# Shaping a nanobody against a PepSY domain protein

The target is a PepSY domain-containing protein from Bacillota, possibly just one domain of it. The site spans several strands, with neighbouring helix and loop residues.

Target sequence: MNELYEAIEKKIKDAGYPRNISGADVYDDICDQIDGKDKGEYILLSKFEDDVVFEYHITIQEEDFNLGILKMKTPEGEFVADFDA

Starting nanobody: EVQLVESGGGVVQPGGSLRLSCAASGFTSEIYVDYWYRQAAGIERELIAAITTDGYAIYVDSVKGRFTISRDNSENTMYLQMNSLRAEDTGLYYCARASVDRSSHDVSENDVDSWGQGTLVTVSS

Here is the predicted structure of the unmutated complex.
């Protein structure tokens, strides 16, 4: 779990995101949003810090999910983390 | 509050094409995702396609390669081009919009916050 959270934070930081972010908070947010959904592709939106929107491009599979693209839309700009790359 | 109105449904033979429109009016946040759902008789409404405001689109496998979702932001209208229609595509087609209205500090949700009334597509030989 710590390795997963750190990988999420590294991808976000490497994308140029200028604020602090918890990888655990991102992971938990995705898990909360996908709970109960069927397999398939989804575009999910979440709001952070009142002025930041995360746009998740998710594939839900039988026993897990894959985060492909995370777009982070902020007043400072838009930042894109590619988790498939 | 946004209101959505579908149009373009009709009766078409298998292999035929239709183009659905979804006109949006009113206000929502600048960040949202638009969807097409369909509902056949006796089953639950299913997501078939989604599109972001910057044009990124996703599709369920059953319609990939046959359907194309698009949008015209200047007209606040979304489209579904349906080609190579099959009998199993028959159903009531809804457009939907989801925007971020909730704080992420408690629970994050990407629920649909507005639905259209639906437009009927019948694929019949």
């Amino acid at each position: 779990m710590n390795e997963l959270y750190e990988a999420i934070e590294k991808k976000i930081k490497d994308a140029g995101y200028p604020r602090n972010i918890s990888g655990a908070d991102v992971y938990d947010d995705i898990c909360d949003q996908i709970d109960g959904k069927d397999k398939g592709e989804y575009i999910l939106l979440s709001k952070f810090e009142d002025d930041v929107v995360f746009e998740y491009h998710i594939t839900i599979q039988e026993e897990d999910f894959n985060l492909g693209i995370l777009k982070m839309k902020t007043p400072e700009g838009e930042f894109v983390a590619d988790f498939d790359a | 509050e946004v209101q959505l109105v579908e149009s373009g449904g009709g009766v078409v033979q298998p292999g035929g094409s239709l183009r659905l429109s979804c006109a949006a009016s009113g206000f929502t946040s600048e960040i949202y995702v638009d969807y097409w759902y369909r509902q056949a008789a006796g089953i639950e409404r299913e997501l078939i396609a989604a599109i972001t405001t910057d044009g990124y689109a996703i599709y369920v496998d059953s319609v990939k390669g046959r359907f194309t979702i698009s949008r015209d932001n200047s007209e606040n209208t979304m489209y579904l081009q349906m080609n190579s229609l099959r009998a199993e595509d028959t159903g009531l087609y809804y457009c939907a919009r989801a925007s971020v209205d909730r704080s992420s500090h408690d629970v994050s949700e990407n629920d649909v916050d507005s639905w259209g009334q639906g437009t009927l597509v019948t694929v019949s030989s």

All structures here are generated by models, and every effect on binding is predicted from them, not measured. Numbering runs sequentially along each chain, and residues belong to the binder unless assigned to the target. Each candidate is compared with the template, the best design so far.

## 1. Positions 58 and 104

Do valine in place of Ile58 and threonine in place of Ser104 improve binding? No, predicted binding is neither better nor worse, so the template stays.

In CDR2, Ile58 rests against target Glu41, Tyr42 and Ile43, while the shorter valine reaches only Ile43. In CDR3, Thr104 loses serine's backbone hydrogen bond to target Lys47 and its contact with target Phe48. The contacts do not explain why these losses are tolerated.

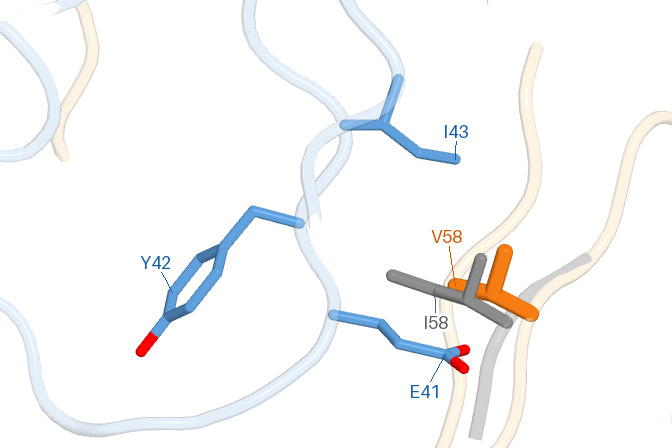
Valine (orange) in place of Ile58 (gray), beside target Glu41, Tyr42 and Ile43 (blue). Dashes in these pictures mark polar contacts in a single prediction; the description keeps to bonds found in a majority of the models.

## 2. Positions 56 and 108

Would arginine in place of Tyr56 and threonine in place of Ser108 strengthen the grip? No, the modelled grip weakens.

Tyr56 in CDR2 lies against target Ile43 and His57, and Ser108 in CDR3 meets target Gln33. The candidate cannot be placed reliably. Flexible, charged arginine may replace an aromatic ring poorly, though either substitution could be responsible.

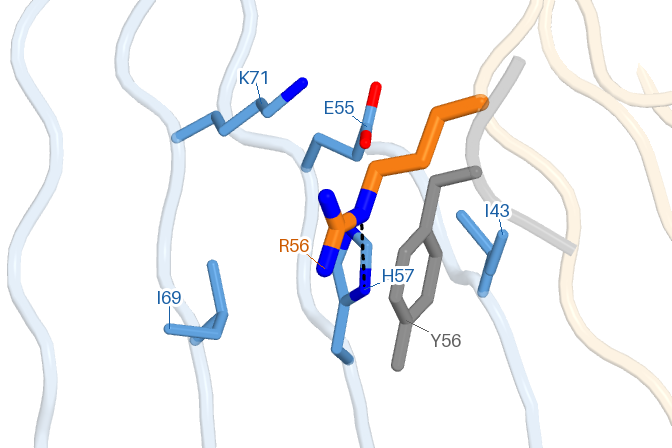
Arginine in place of Tyr56, near target Ile43, Glu55 and His57.

## 3. Positions 32 and 58

With leucine in place of both Tyr32 and Ile58, is the binder stronger or weaker? Weaker, by prediction.

Tyr32 in CDR1 only grazes target Leu45, whereas Ile58 covers target Glu41 through Ile43. Leucine's different branching might fit that strand less well, but the new pose is too uncertain to tell.

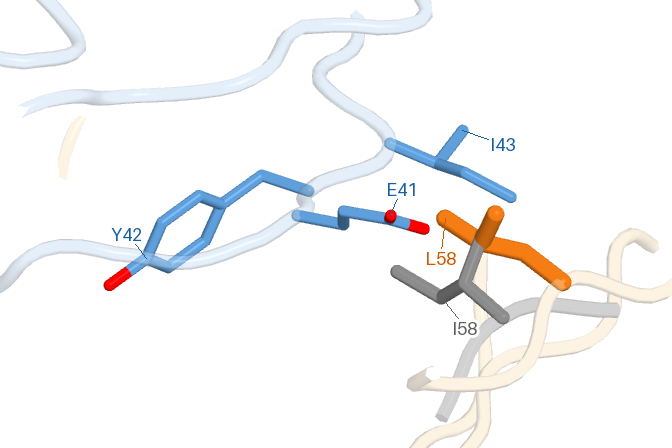
Leucine in place of Ile58, beside target Glu41, Tyr42 and Ile43.

## 4. Positions 108 and 110

What happens with glycine in place of Ser108 and aspartate in place of Asn110? Predicted binding probably stays level, and neither is kept.

Glycine gives up serine's contact with target Gln33. Position 110, also in CDR3, goes from brushing that glutamine to forming a salt bridge with target Lys37. Gain and loss may cancel.

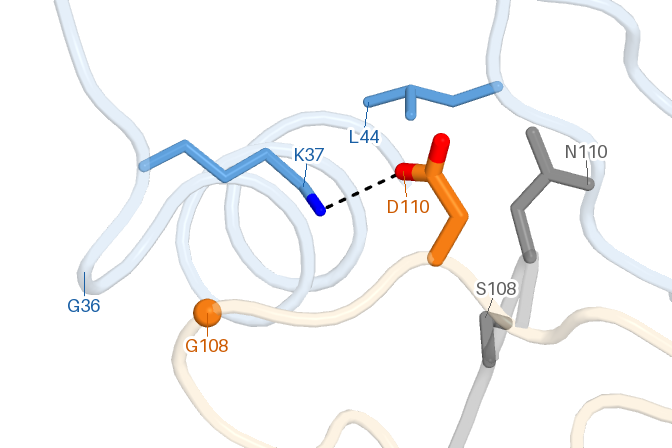
Glycine in place of Ser108 and aspartate in place of Asn110, near target Lys37 and Leu44.

## 5. Positions 31 and 56

Are threonine in place of Ile31 and arginine in place of Tyr56 bad news? Yes, computed binding suffers.

Ile31 in CDR1 leans on target Val53 and Lys73, and Tyr56 on target Ile43 and His57. No dependable pose emerges. Both substitutions make packing residues more polar, and a second setback with Arg56 suggests that the ring matters.

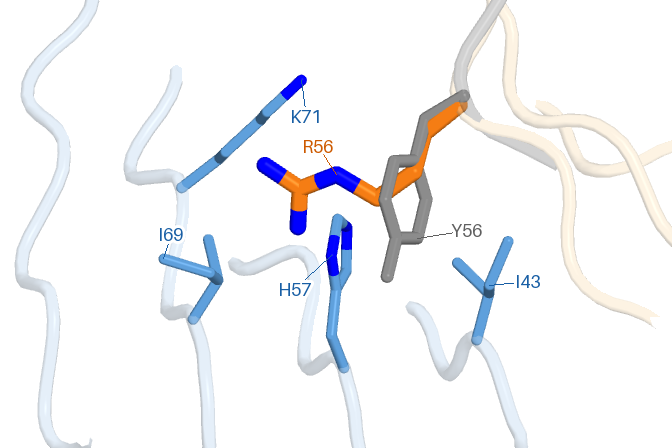
Arginine in place of Tyr56, overlaid near target Ile43 and His57.

## 6. Positions 104 and 110

Should threonine in place of Ser104 and aspartate in place of Asn110 make binding worse? No, it is expected to match the template, which stays.

Thr104 still touches target Phe48 but lacks the backbone bond to target Lys47. Asp110 finds no lasting partner this time, so its earlier salt bridge looks unreliable.

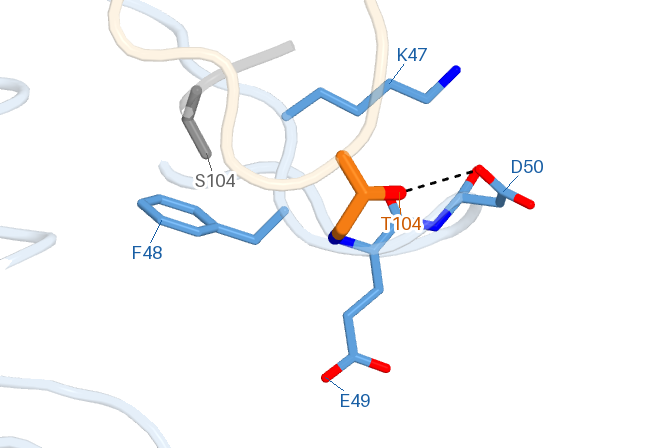
Threonine in place of Ser104, near target Lys47 and Phe48.

## 7. Positions 52 and 103

Do proline in place of Thr52 and glycine in place of Ser103 represent an improvement? No, a large regression is predicted.

Thr52 in CDR2 sits against target Ile43, while Ser103 in CDR3 skims target Lys47. The new contacts are uncertain. Proline restricts a backbone and glycine loosens it, so either could disturb its loop.

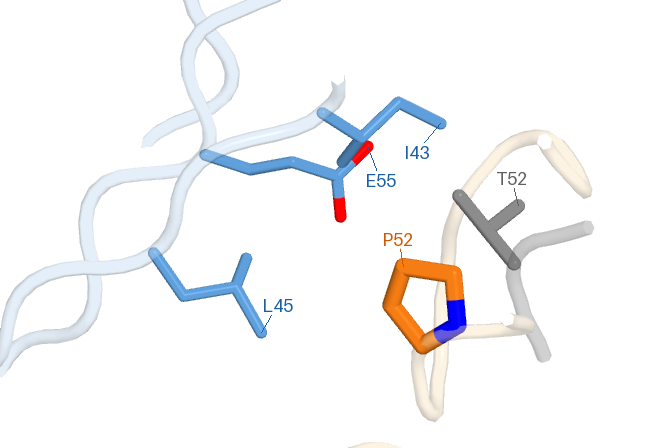
Proline in place of Thr52, near target Ile43, Leu45 and Glu55.

## 8. Positions 33 and 102

Would isoleucine in place of Val33 and lysine in place of Arg102 strengthen the grip? Yes, predicted binding strengthens, and both enter the template.

Like valine, Ile33 in CDR1 contacts target Ile43 and Leu45, and its extra carbon may fill this hydrophobic patch better. In CDR3, Arg102 hardly reaches target Lys47, and Lys102 has no consistent contact. The binder's Asp54 also gains a salt bridge to target Lys73. Ile33 is a plausible cause, but is not tested alone.

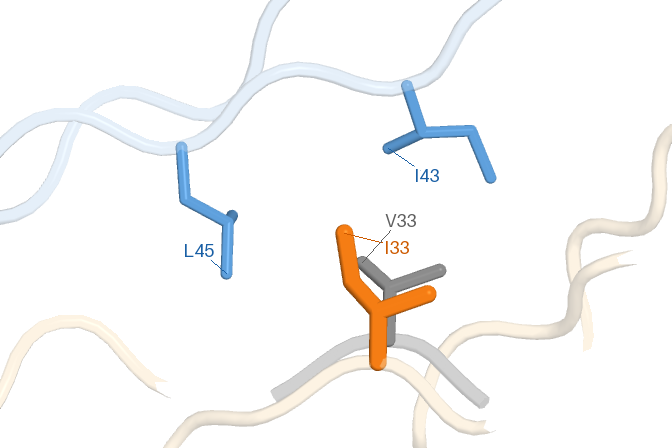
Isoleucine in place of Val33, beside target Ile43 and Leu45.

## 9. Positions 52 and 54

Does lysine in place of Thr52, with histidine in place of Asp54, give a stronger or weaker binder? Far weaker, in the model.

Thr52 touches target Ile43, and Asp54 pairs with target Lys71 and Lys73. Removing an acid and adding a long, positive side chain near those lysines may cause repulsion or crowding, though no trustworthy pose shows this.

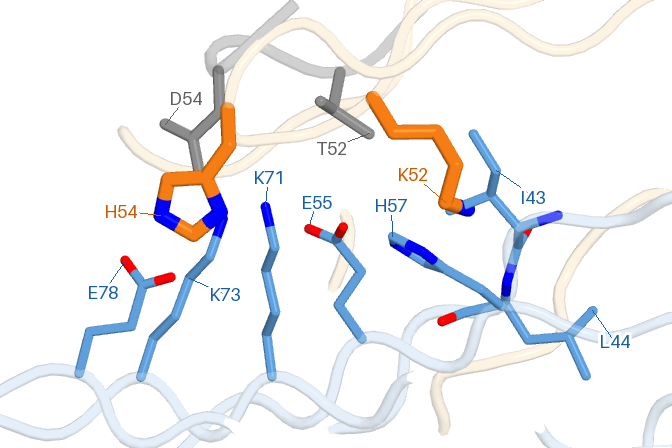
Lysine in place of Thr52 and histidine in place of Asp54, near target Ile43, Lys71 and Lys73.

## 10. Positions 33 and 105

What happens with tryptophan in place of Ile33 and serine in place of His105? Binding is predicted to deteriorate sharply.

The candidate has no convincing pose. Tryptophan may be too bulky for isoleucine's place against target Ile43 and Leu45. Changing His105 in CDR3 could also upset its backbone hydrogen bond with target Gln33.

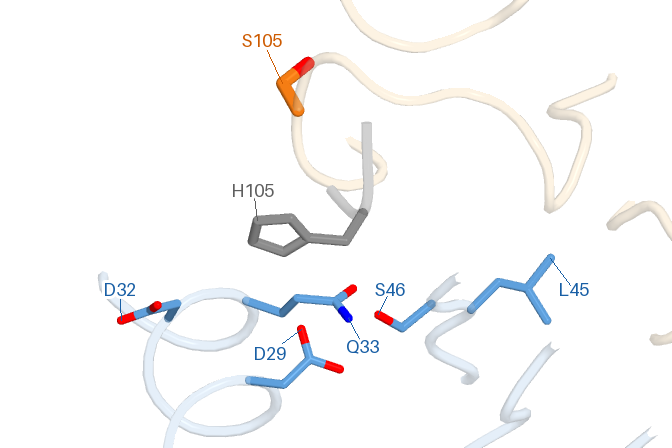
Serine in place of His105, near target Asp32, Gln33 and Ser46.

## 11. Positions 52 and 59

Are glutamate in place of Thr52 and glycine in place of Tyr59 bad news? Yes, modelled binding suffers.

Glu52 keeps the contact with target Ile43 and gains a salt bridge to target Lys71, but presses against the target's negative Glu55. Gly59 in CDR2 loses tyrosine's faint contact with target Glu41. Repulsion or a looser backbone may outweigh the new bridge.

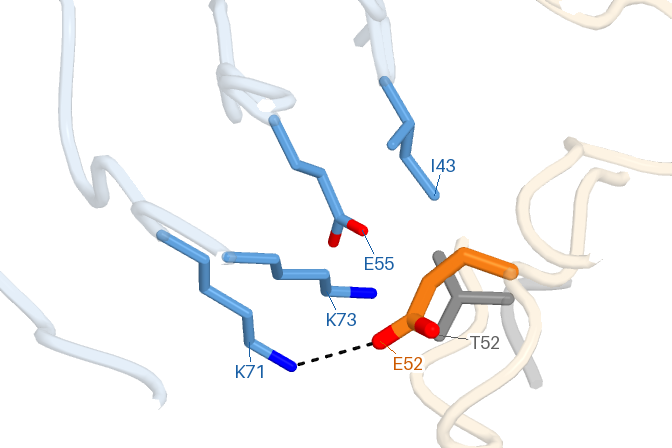
Glutamate in place of Thr52, near target Ile43, Glu55 and Lys71.

## 12. Positions 54 and 108

Should serine in place of Asp54 and glycine in place of Ser108 make binding worse? Yes, it is expected to fall below the template's.

Ser54 trades salt bridges with target Lys71 and Lys73 for a hydrogen bond to Lys71. That may cost more than is gained by escaping the like charge of target Glu78. Position 108, idle in this template, gains backbone hydrogen bonds to target Gln33 and Ser46 without rescuing the candidate.

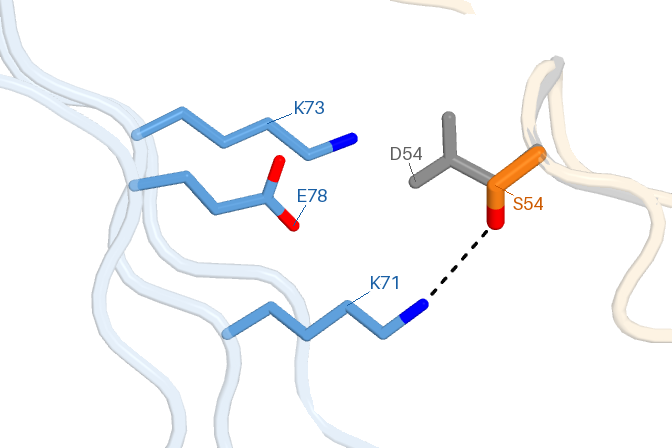
Serine in place of Asp54, near target Lys71, Lys73 and Glu78.

## 13. Positions 58 and 106

Do lysine in place of Ile58 and asparagine in place of Asp106 improve binding? No, the prediction is a steep regression.

Lysine puts a charge where isoleucine covers target Glu41, Tyr42 and Ile43. Neutral asparagine cannot keep the salt bridge from Asp106 in CDR3 to target Lys37. Either could matter, and the new pose is unresolved.

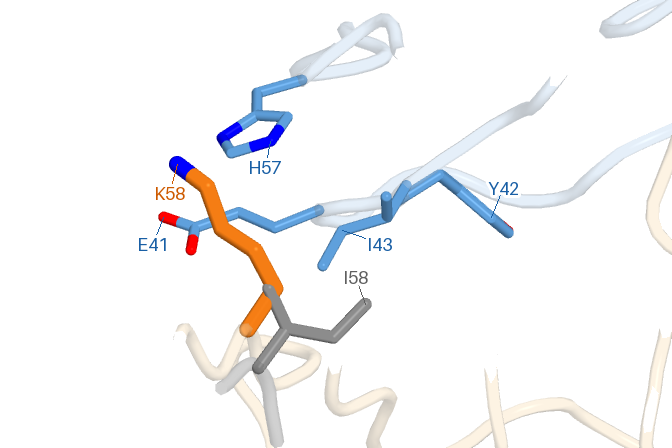
Lysine in place of Ile58, beside target Glu41, Tyr42 and Ile43.

## 14. Positions 30 and 33

Would aspartate in place of Glu30 and valine in place of Ile33 strengthen the grip? No, the computed grip weakens.

Neither acid at CDR1 position 30 holds onto the target, and Val33 still meets target Ile43 and Leu45. The decline comes although binder Tyr35 gains a hydrogen bond to target Ile43's backbone and binder Leu47 meets target Tyr42. With Lys102 still present, this supports a benefit from isoleucine's extra bulk.

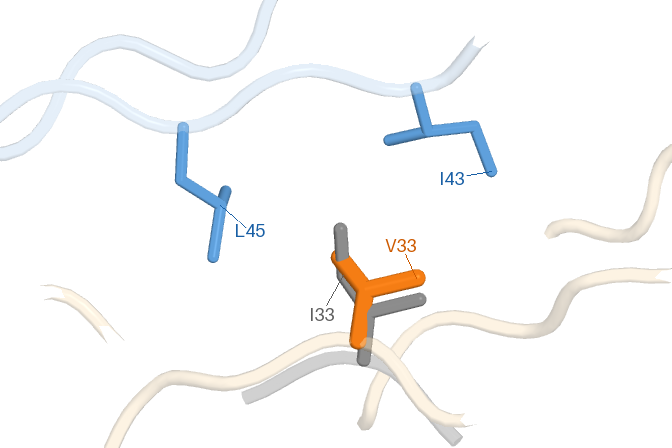
Valine in place of Ile33, beside target Ile43 and Leu45.

## 15. Positions 105 and 108

With tryptophan in place of His105 and asparagine in place of Ser108, is the binder stronger or weaker? Much weaker, by prediction.

His105 makes a backbone hydrogen bond with target Gln33, while Ser108 has no regular partner. The larger ring may keep CDR3 from settling, but the candidate's placement is too doubtful to confirm it.

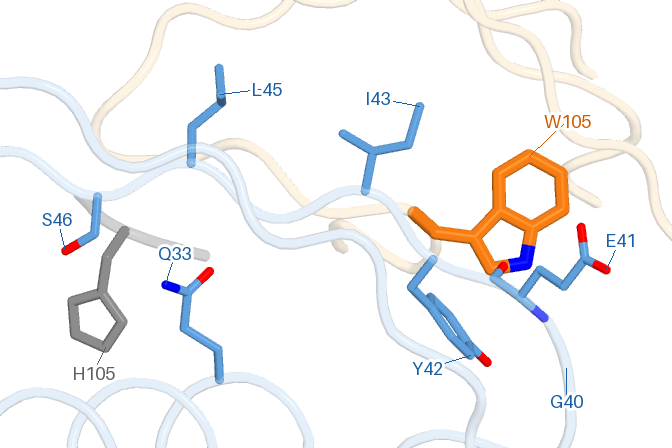
Tryptophan in place of His105, near target Gln33, Tyr42 and Leu45.

## 16. Positions 54 and 58

What happens with serine in place of Asp54 and valine in place of Ile58? Modelled binding deteriorates greatly.

No reliable pose is found. Serine cannot keep the salt bridges to target Lys71 and Lys73, and valine offers less surface to target Glu41 through Ile43. Val58 is tolerated in the first candidate, so trimming both CDR2 contacts together may be the problem.

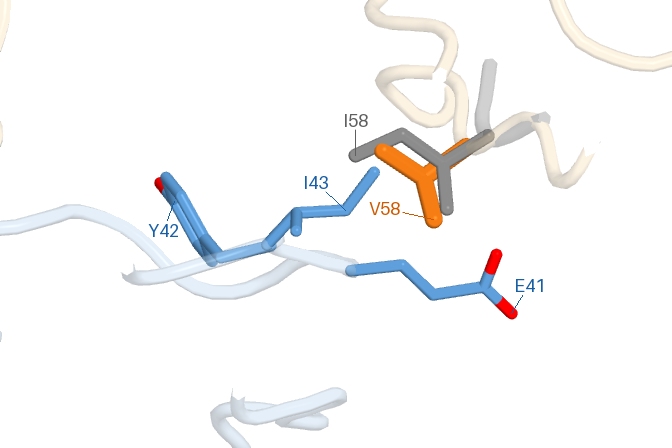
Valine in place of Ile58, beside target Glu41, Tyr42 and Ile43.

## 17. Positions 54 and 106

Are serine in place of Asp54 and arginine in place of Asp106 bad news? No, good news: predicted binding rises greatly, and both enter the template.

Where Asp106 pairs with target Lys37, Arg106 forms salt bridges with Asp29 and Asp32 on the target's helix and lies against its Asp32 and Gln33. Binder His105 and Val107 gain backbone-to-backbone hydrogen bonds with target Lys47 and Leu45, respectively, and Val107 also nestles against that leucine. Meanwhile, Ile31 loses contact with target Lys73, and Val100 with target Ser46.

Ser54 again exchanges salt bridges for a hydrogen bond to target Lys71. Since the other Ser54 candidates fare worse, the gain likely comes from arginine matching the acidic helix and reseating CDR3.

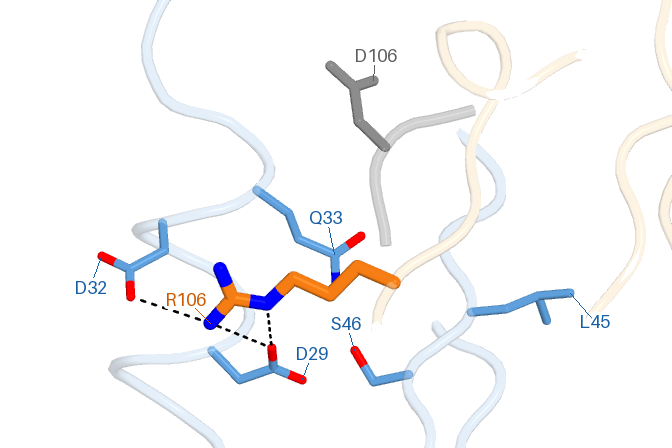
Arginine in place of Asp106, near target Asp29, Asp32 and Gln33.

## 18. Positions 31 and 101

Should tyrosine in place of both Ile31 and Asp101 make binding worse? Yes, it is expected to be far worse than the template's.

Tyr31 keeps the contact with target Val53 and adds target Lys73. In CDR3, however, Tyr101 merely brushes target Lys47, losing aspartate's backbone hydrogen bond. That loss, or the bulk of either ring, may be responsible.

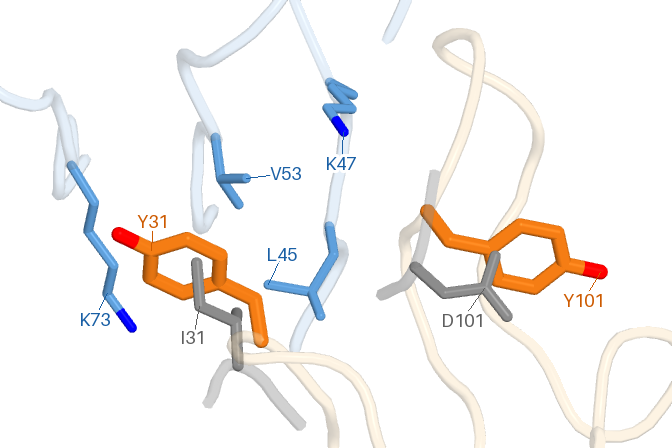
Tyrosine in place of Ile31 and Asp101, near target Lys47, Val53 and Lys73.

## What the target wants

The best design is candidate 17, predicted to bind far better than the start. It carries Ile33, Ser54, Lys102 and Arg106.

Final sequence: EVQLVESGGGVVQPGGSLRLSCAASGFTSEIYIDYWYRQAAGIERELIAAITTSGYAIYVDSVKGRFTISRDNSENTMYLQMNSLRAEDTGLYYCARASVDKSSHRVSENDVDSWGQGTLVTVSS

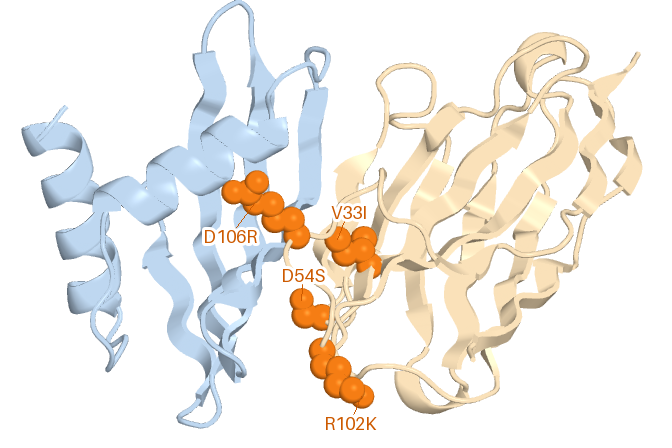
The final complex, with the target pale blue, the binder pale orange and the changed side chains as orange spheres.

On the target's strands, the predictions favor close packing around its Ile43, Leu45 and Val53. The binder supplies isoleucines at 31, 33 and 58, a small Thr52, an aromatic Tyr56 and Val100. At 33, isoleucine appears to fit better than valine or tryptophan.

Toward the target's acidic helix, they favor arginine at 106, with CDR3 residues 101, 102, 105 and 107 making backbone hydrogen bonds to target Lys47 and Leu45. Binder Lys64 and Glu109 add salt bridges to target Glu41 and Lys37, respectively. Position 54 suits a polar partner for target Lys71, though serine succeeds only alongside Arg106.

Because substitutions come in pairs, the cautions are tentative. The predictions disfavor proline or charge at 52, positive charge at 56 or 58, and bulkier rings at 31, 33, 101 or 105.